A binder for this site on the acylphosphatase from Olsenella faces a mixed chemical problem. A glycine-rich loop presents polar backbone groups, the adjoining helix carries a tryptophan among basic and aliphatic side chains, and a second loop offers a tyrosine and a proline. Covering this surface displaces water from polar and nonpolar groups alike.

Target sequence: MFCFRRKDTESGDAPESLRRLRLRFRGEVQGVGFRWTSRIVADKTGCTGWVRNDSDGTVAMELQGTNDQISRWFGGLSSSYVRYPIDYRIDEKVEIDPVSDERGFEVRFC

Starting design, a 92-residue minibinder: MKKLSIEELKELAEKDLREAGIYIYAALKEAAETGDKEALKKVYSVYAKAYPKKSSNDEADELTEKWAKNLGLSDDEQLEVNAILSYAARLQ

In silico complex, binder last:
Amino acid sequence: MFCFRRKDTESGDAPESLRRLRLRFRGEVQGVGFRWTSRIVADKTGCTGWVRNDSDGTVAMELQGTNDQISRWFGGLSSSYVRYPIDYRIDEKVEIDPVSDERGFEVRFC
Amino acid sequence: MKKLSIEELKELAEKDLREAGIYIYAALKEAAETGDKEALKKVYSVYAKAYPKKSSNDEADELTEKWAKNLGLSDDEQLEVNAILSYAARLQ
């Protein structure tokens, strides 16, 4: 079944606007399933995008959703590490243009 | 399921990595749940040797994902074990 999303410049308020973030995580984030955790949380919250390990030891990500979906993604990520804390910081958090008709959240490999 | 010592885990991992993965998972969970950091460090060293980073962290993550699938972990169990692994790696 093909799903069609209509853009309407005259009434662009109907559903919440999609936002897209470019993120970079630094710390103990490679080789420990962080990309898989990111995807599980994205799937649960309805965020789309991708995540990739980079050769400098960081994790690159693009994360797309409504404000609420993105907020829930960050909350879900944080909740995943309450009992067993992870040590990372976000080196980059930049808003970029959304991607039309993106579905799912992809774990990418170099 | 019988609890294996560190030496028994190492020996099993050399013989049968798939079976060893089951016991390593149980040992990681138990050590993490007790809060005994020294126990967790020891079990993690067995894990890291059994599933080494060969040429990249992509290979290590792929091995971790394959290990979790072989165990049949739910999403919540996978979230938990990923957190345990990240935490244990930082203790090294």

All structures and binding effects here come from computer prediction rather than measurement. The binder meets the target mainly through helices 4 and 5, and each trial modifies the current lead, meaning the best design so far.

Trial 1 modifies the binder through A60L+S86A+Y87F, and its predicted affinity rises. In helix 4, L60 rests against target G31, which alanine only grazed. In helix 5, A86 still meets target V32 and I86, and F87 still meets target Y84 and P85. Shedding two hydroxyls may suit these largely nonpolar neighbours, though no mutation can be credited alone. All three are carried forward.

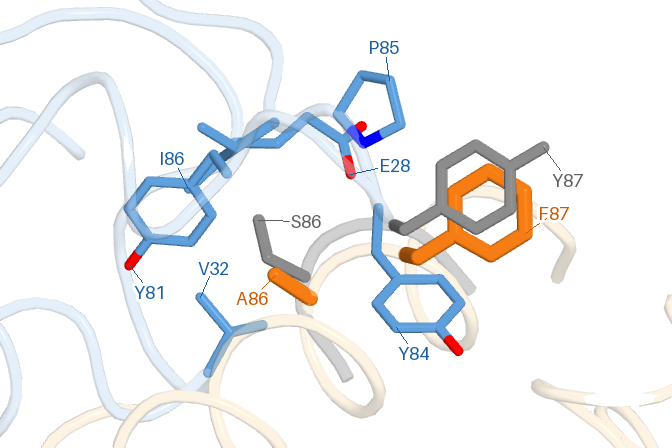
S86A and Y87F near target V32, Y84, P85 and I86, with old side chains gray, new ones orange and target residues blue. Here and below, any dashes link polar atoms that lie close in one sampled model; the text goes by what most predictions agree on, which may be fewer bonds.

Against the current lead, E62K in trial 2 is predicted to make a better binder. This helix 4 position touches target F109 before and after the charge reversal, while binder T64 gains a hydrogen bond to target W36. Lysine may be a better neighbour for an aromatic ring than glutamate is. The mutation is kept.

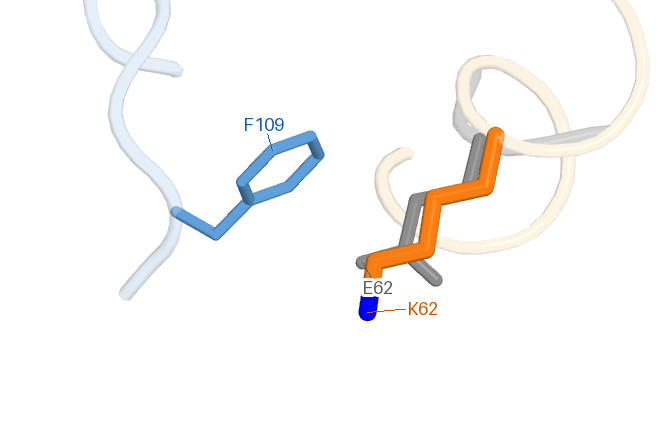
E62K beside target F109.

In trial 3, the E80D+I84M variant's affinity is estimated to be far lower than that of the current lead. In helix 5, the shorter D80 loses a faint contact with target R83, and M84 still lies against target Y84. The cost may be indirect, since binder D61 loses hydrogen bonds to target W36 and N53, and binder T64 loses its bond too.

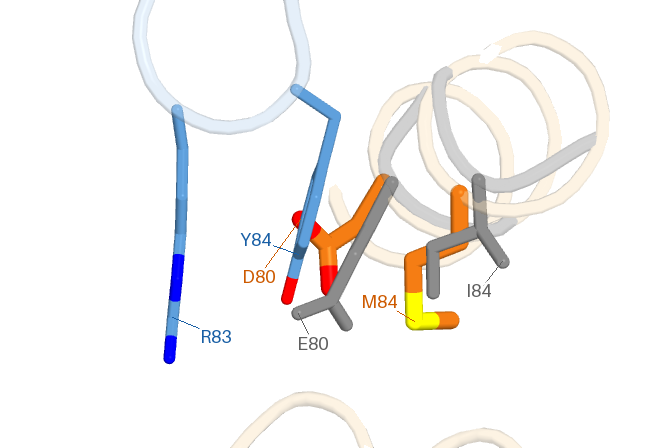
E80D and I84M beside target R83 and Y84.

Modelled affinity after L79I+A83F, trial 4, stands far below that of the current lead. Binder I79 retains target T37 and I40, while F83 reaches beyond target Y81 and Y84 to L77, S80 and I86. The ring may wedge helix 5 out of its preferred seat despite the added contact, as hydrogen bonds from binder D58 and T64 disappear.

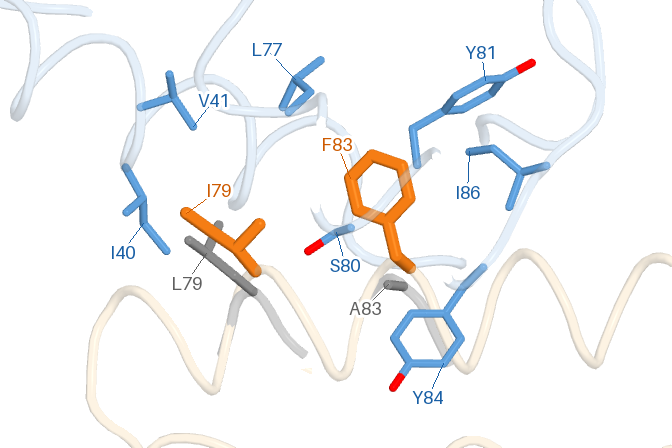
L79I and A83F among target I40, L77, S80, Y81 and Y84.

In trial 5, K62F+D75E+A86S leaves a much weaker binder in the prediction. F62 loses hold of target F109, and E75 in helix 5 reaches target K44 but approaches the like charge of target D43. S86 hydrogen-bonds to the backbone of target V32 while leaving target I86. The whole binder shifts, so blame is hard to assign.

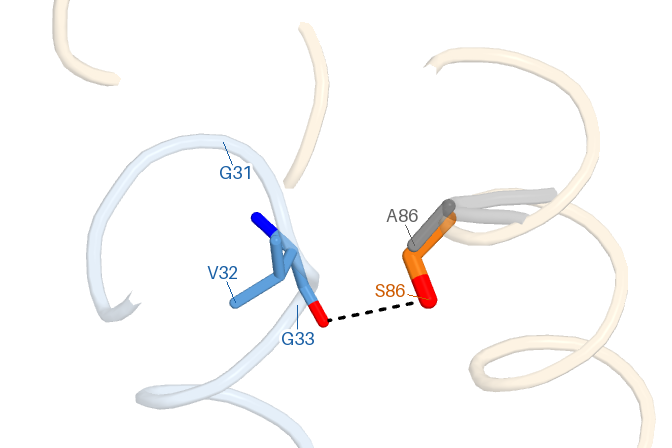
A86S near target G31, V32 and G33, with the old binder laid onto the new pose.

Trial 6 places Y44W+D58E+D61Y within the binding region, which is predicted to strongly disfavor binding. No reliable arrangement of the complex emerges. Y44 in helix 3 only skims target V32, but both helix 4 aspartates pair with target R35, and D61 also hydrogen-bonds to the backbone of target G31, V32 and G33. A bulky, neutral tyrosine probably cannot take over that role.

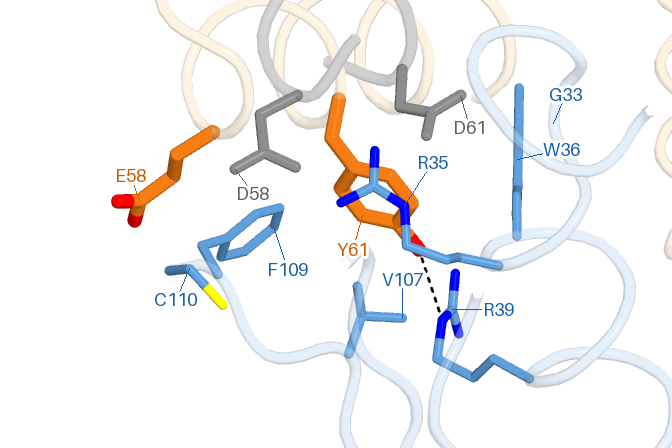
D58E and D61Y near target G33, R35, W36 and F109.

Trial 7 alters the binder through E65F+E80Q+F87V, and computed affinity falls sharply. F65 stays against target W36 and Q80 remains peripheral, but V87 touches only target Y84, giving up P85. Valine may be too short to span both rings. Binder D61 also loses its hydrogen bond to target G31.

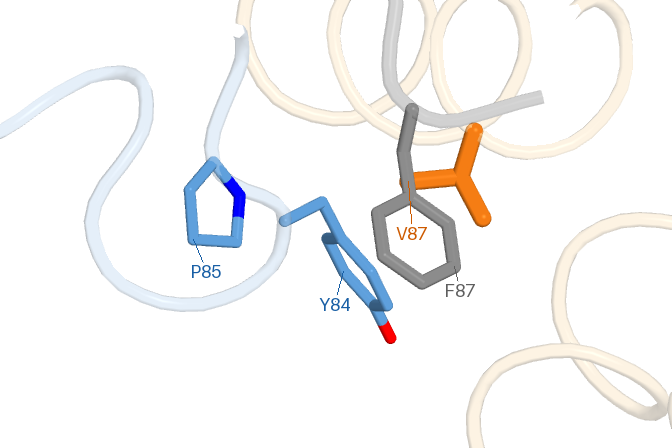
F87V beside target Y84 and P85.

Compared with the current lead, Y47E+D58S+A89E in trial 8 is predicted to give a far poorer binder. Its placement is too uncertain to read new contacts. The mutations remove the helix 3 tyrosine that hydrogen-bonds to target G31 and the aspartate that engages target R35, N53 and C110, while adding an acid near target E28. Any of these could hurt.

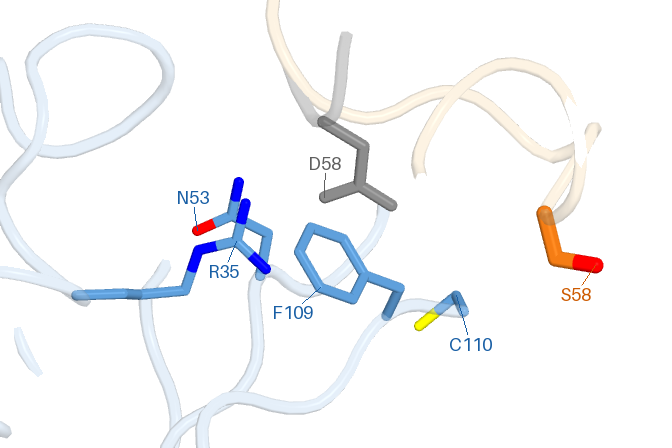
D58S near target R35, N53, F109 and C110, with the variant laid onto the earlier design's pose.

The affinity of the trial 9 variant, L60Y+N82H+A86I, is estimated to be much lower than the current lead's. Y60 still meets target G31, H82 trades hydrogen bonds to target G33 and T37 for contact with W36, and the new isoleucine extends to target Y81. Binder D61 loses its hold on target G31, suggesting that the combined bulk disturbs the fit around the glycine-rich loop.

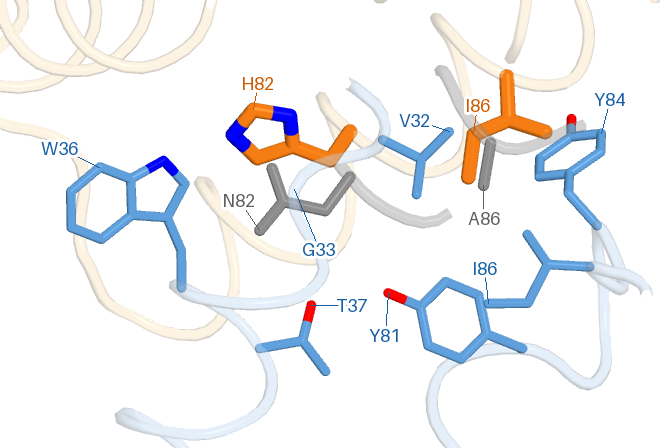
N82H and A86I among target V32, G33, W36, T37 and Y81.

In trial 10, expected affinity after E80N+A83L stands far below that of the current lead. No dependable complex is obtained, so contacts cannot explain the result. Binder A83 normally nestles against target Y81 and Y84, and leucine, like phenylalanine earlier, may be too large there.

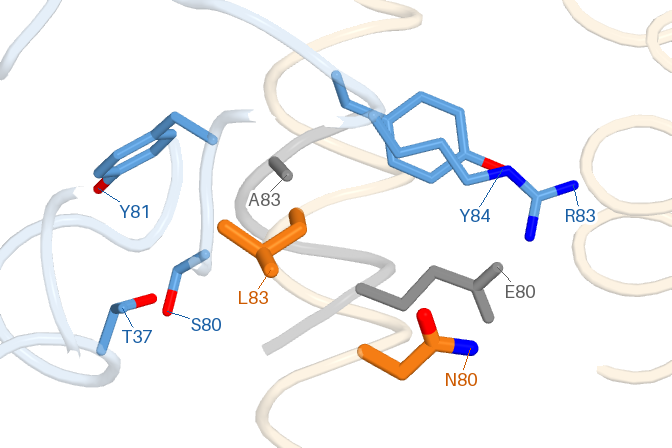
E80N and A83L near target Y81, R83 and Y84.

N82F+R90K, trial 11, yields what is predicted to be a stronger binder. In helix 5, F82 gives up asparagine's hydrogen bonds to target G33 and T37 and lies against G33 and W36. K90 keeps the hydrogen bond to the backbone of target P85 but leaves target D87. Binder E65 gains a salt bridge to target R39, while the bond from binder T64 to target W36 proves dispensable. A nonpolar ring beside tryptophan may repay the lost bonds, although neither mutation is tested alone. Both join the current lead.

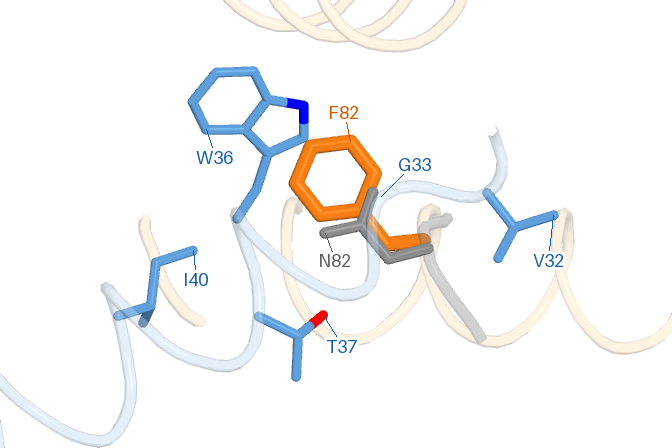
N82F beside target G33, W36 and T37.

Trial 12 changes the binder through R18E+I84V+F87Y, and predicted affinity drops steeply. Position 18 in helix 2 has no lasting target contact either way. V84 and Y87 preserve their predecessors' contacts with the target's Y84 loop, and binder E80 even gains a salt bridge to target R83. The contacts do not account for the loss.

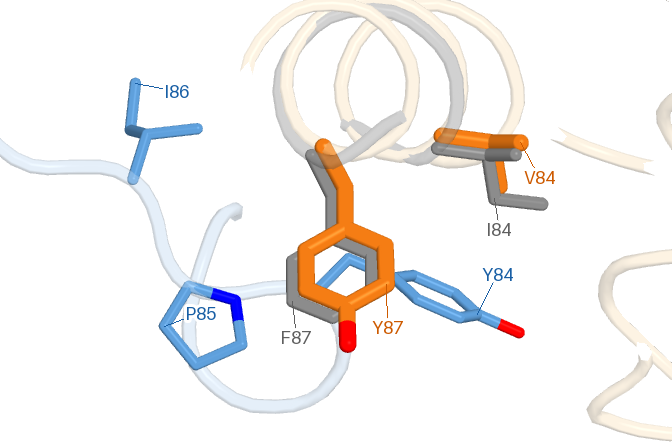
I84V and F87Y beside target Y84, P85 and I86.

Against the current lead, N57D+E65Q+D76E in trial 13 is predicted to leave a much poorer binder. D57 in helix 4 loses the hydrogen bond to target Q30, and neutral Q65 cannot form the salt bridge to target R39, whereas E76 still pairs with target K44. Binder D61 also loses its bond to target G31, so a weakened polar network is a plausible cause.

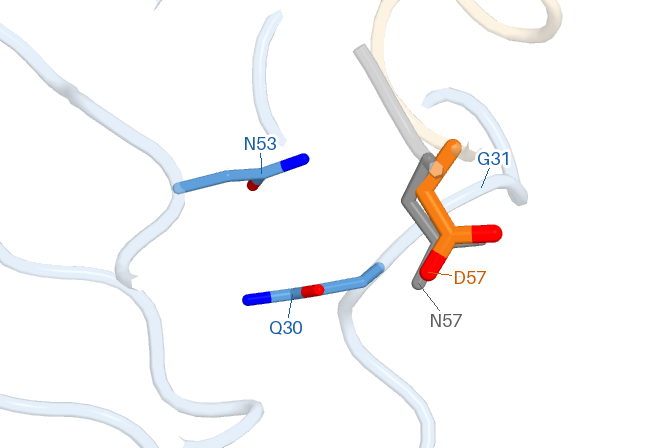
N57D near target Q30, G31 and N53.

For E65S+E80A+I84A, trial 14, affinity is estimated to be far lower than that of the current lead. S65 touches target W36 but forfeits the salt bridge to R39, A80 stays marginal, and A84 offers target Y84 less surface. Hydrogen bonds to target Q30 and N53 vanish too, and new backbone bonds from binder helix 2 to target R83 and Y84 apparently fail to compensate.

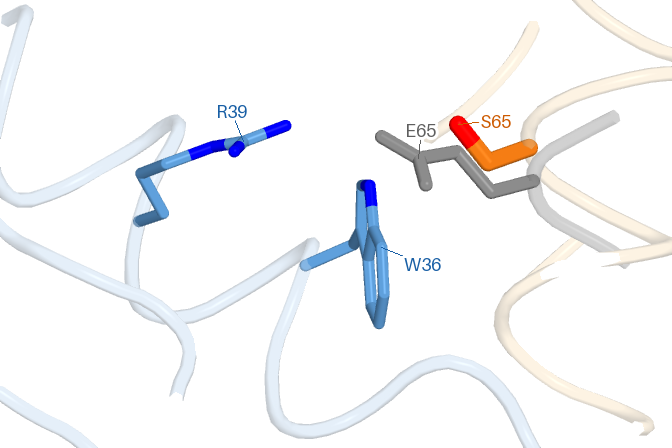
E65S beside target W36 and R39.

Computed affinity after D61L, trial 15, stands far below that of the current lead. Leucine touches target G33 and W36 but loses the three hydrogen bonds to the glycine-rich loop and the salt bridge to target R35. Binder N57 and D58 lose hydrogen bonds as well. Because leucine and aspartate branch similarly, this single mutation points to the carboxylate, which can accept bonds from backbone amides while balancing arginine's charge.

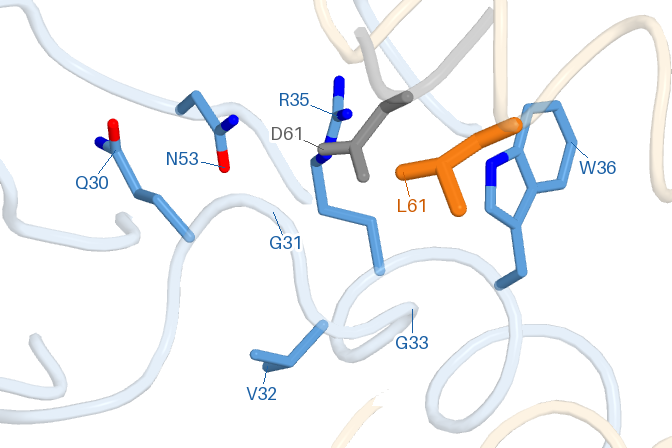
D61L among target G31, V32, G33, R35 and W36.

In trial 16, E33R+A83E leaves a binder modelled as much weaker. R33 in helix 2 loses a glancing contact with the target, while E83 gains hydrogen bonds to the backbone of target V82, R83 and Y84. Meanwhile, binder L60 and D61 lose interactions with target G31. Accommodating a larger residue at binder position 83 may again come at the expense of helix 4.

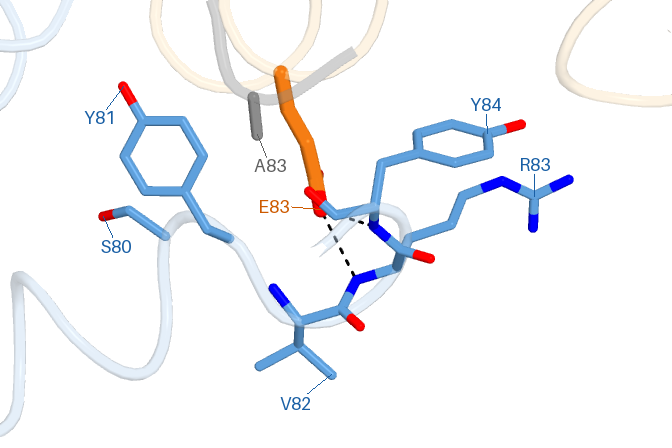
A83E beside target Y81, V82, R83 and Y84.

Trial 17 modifies the binder through I84V alone, and predicted affinity falls a long way. Valine, one carbon smaller, still touches target Y84, so the contacts leave the size of the effect unexplained. Isoleucine may simply fit that ring more closely. This mutation could be enough to explain trial 12.

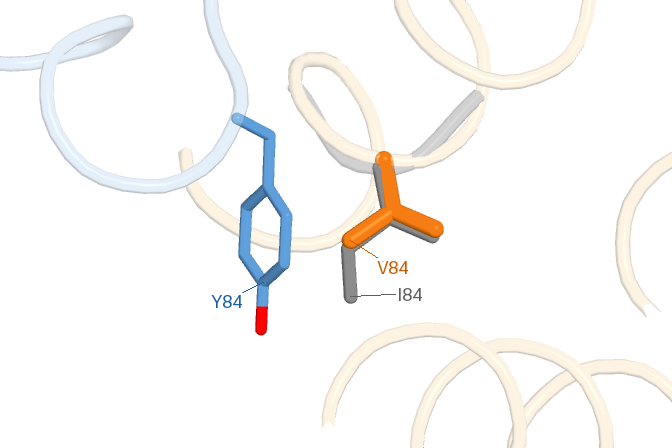
I84V beside target Y84.

Against the current lead, S45V+F87Y in trial 18 is predicted to leave binding about unchanged. Position 45 in helix 3 makes no persistent target contact, and Y87 covers target Y84 and P85 as phenylalanine does. The hydroxyl appears to be tolerated, which suggests that Y87F was not the main source of the gain in trial 1. Neither mutation is kept.

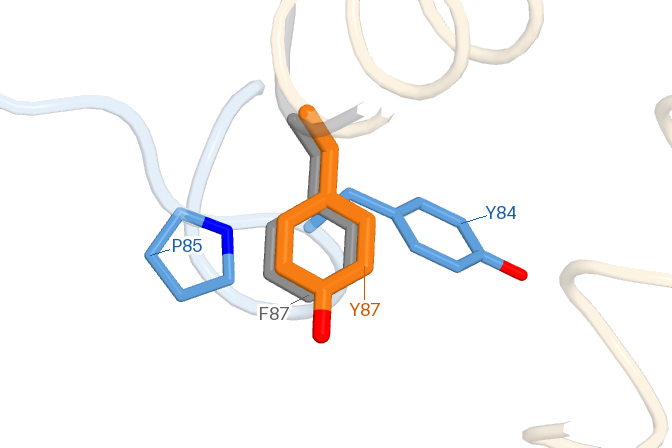
F87Y beside target Y84 and P85.

The best design overall is that of trial 11, carrying A60L+E62K+N82F+S86A+Y87F+R90K, and it is predicted to bind far better than the start.

Final sequence: MKKLSIEELKELAEKDLREAGIYIYAALKEAAETGDKEALKKVYSVYAKAYPKKSSNDELDKLTEKWAKNLGLSDDEQLEVFAILAFAAKLQ

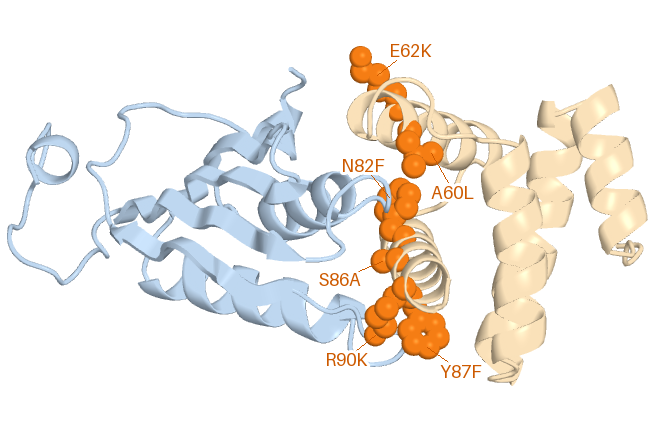
The whole final complex, with the target pale blue, the binder pale orange and side chains that differ from the start as orange spheres.

The predictions favor a binder with a polar anchor on helix 4. Its best-supported element is aspartate at 61, facing the target's glycine-rich loop and R35. Around it, the favored design retains N57 for target Q30, D58 for target R35 and N53, and E65 for target R39, though these are tested only in combinations. Lysine is preferred to glutamate at binder position 62, beside target F109, and leucine at 60 accompanies a gain.

On helix 5, the predictions favor closely sized nonpolar side chains: phenylalanine at 82 against target W36, alanine at 83 and 86, isoleucine at 84 against target Y84, and an aromatic ring at 87 across target Y84 and P85. Of these, only position 84 is probed by a single mutation. The changes to avoid are replacing the anchoring aspartates, enlarging the two alanines and trimming binder I84. Extra contacts in one place tend to bring no predicted benefit when binder D61 loses its hydrogen bond to target G31.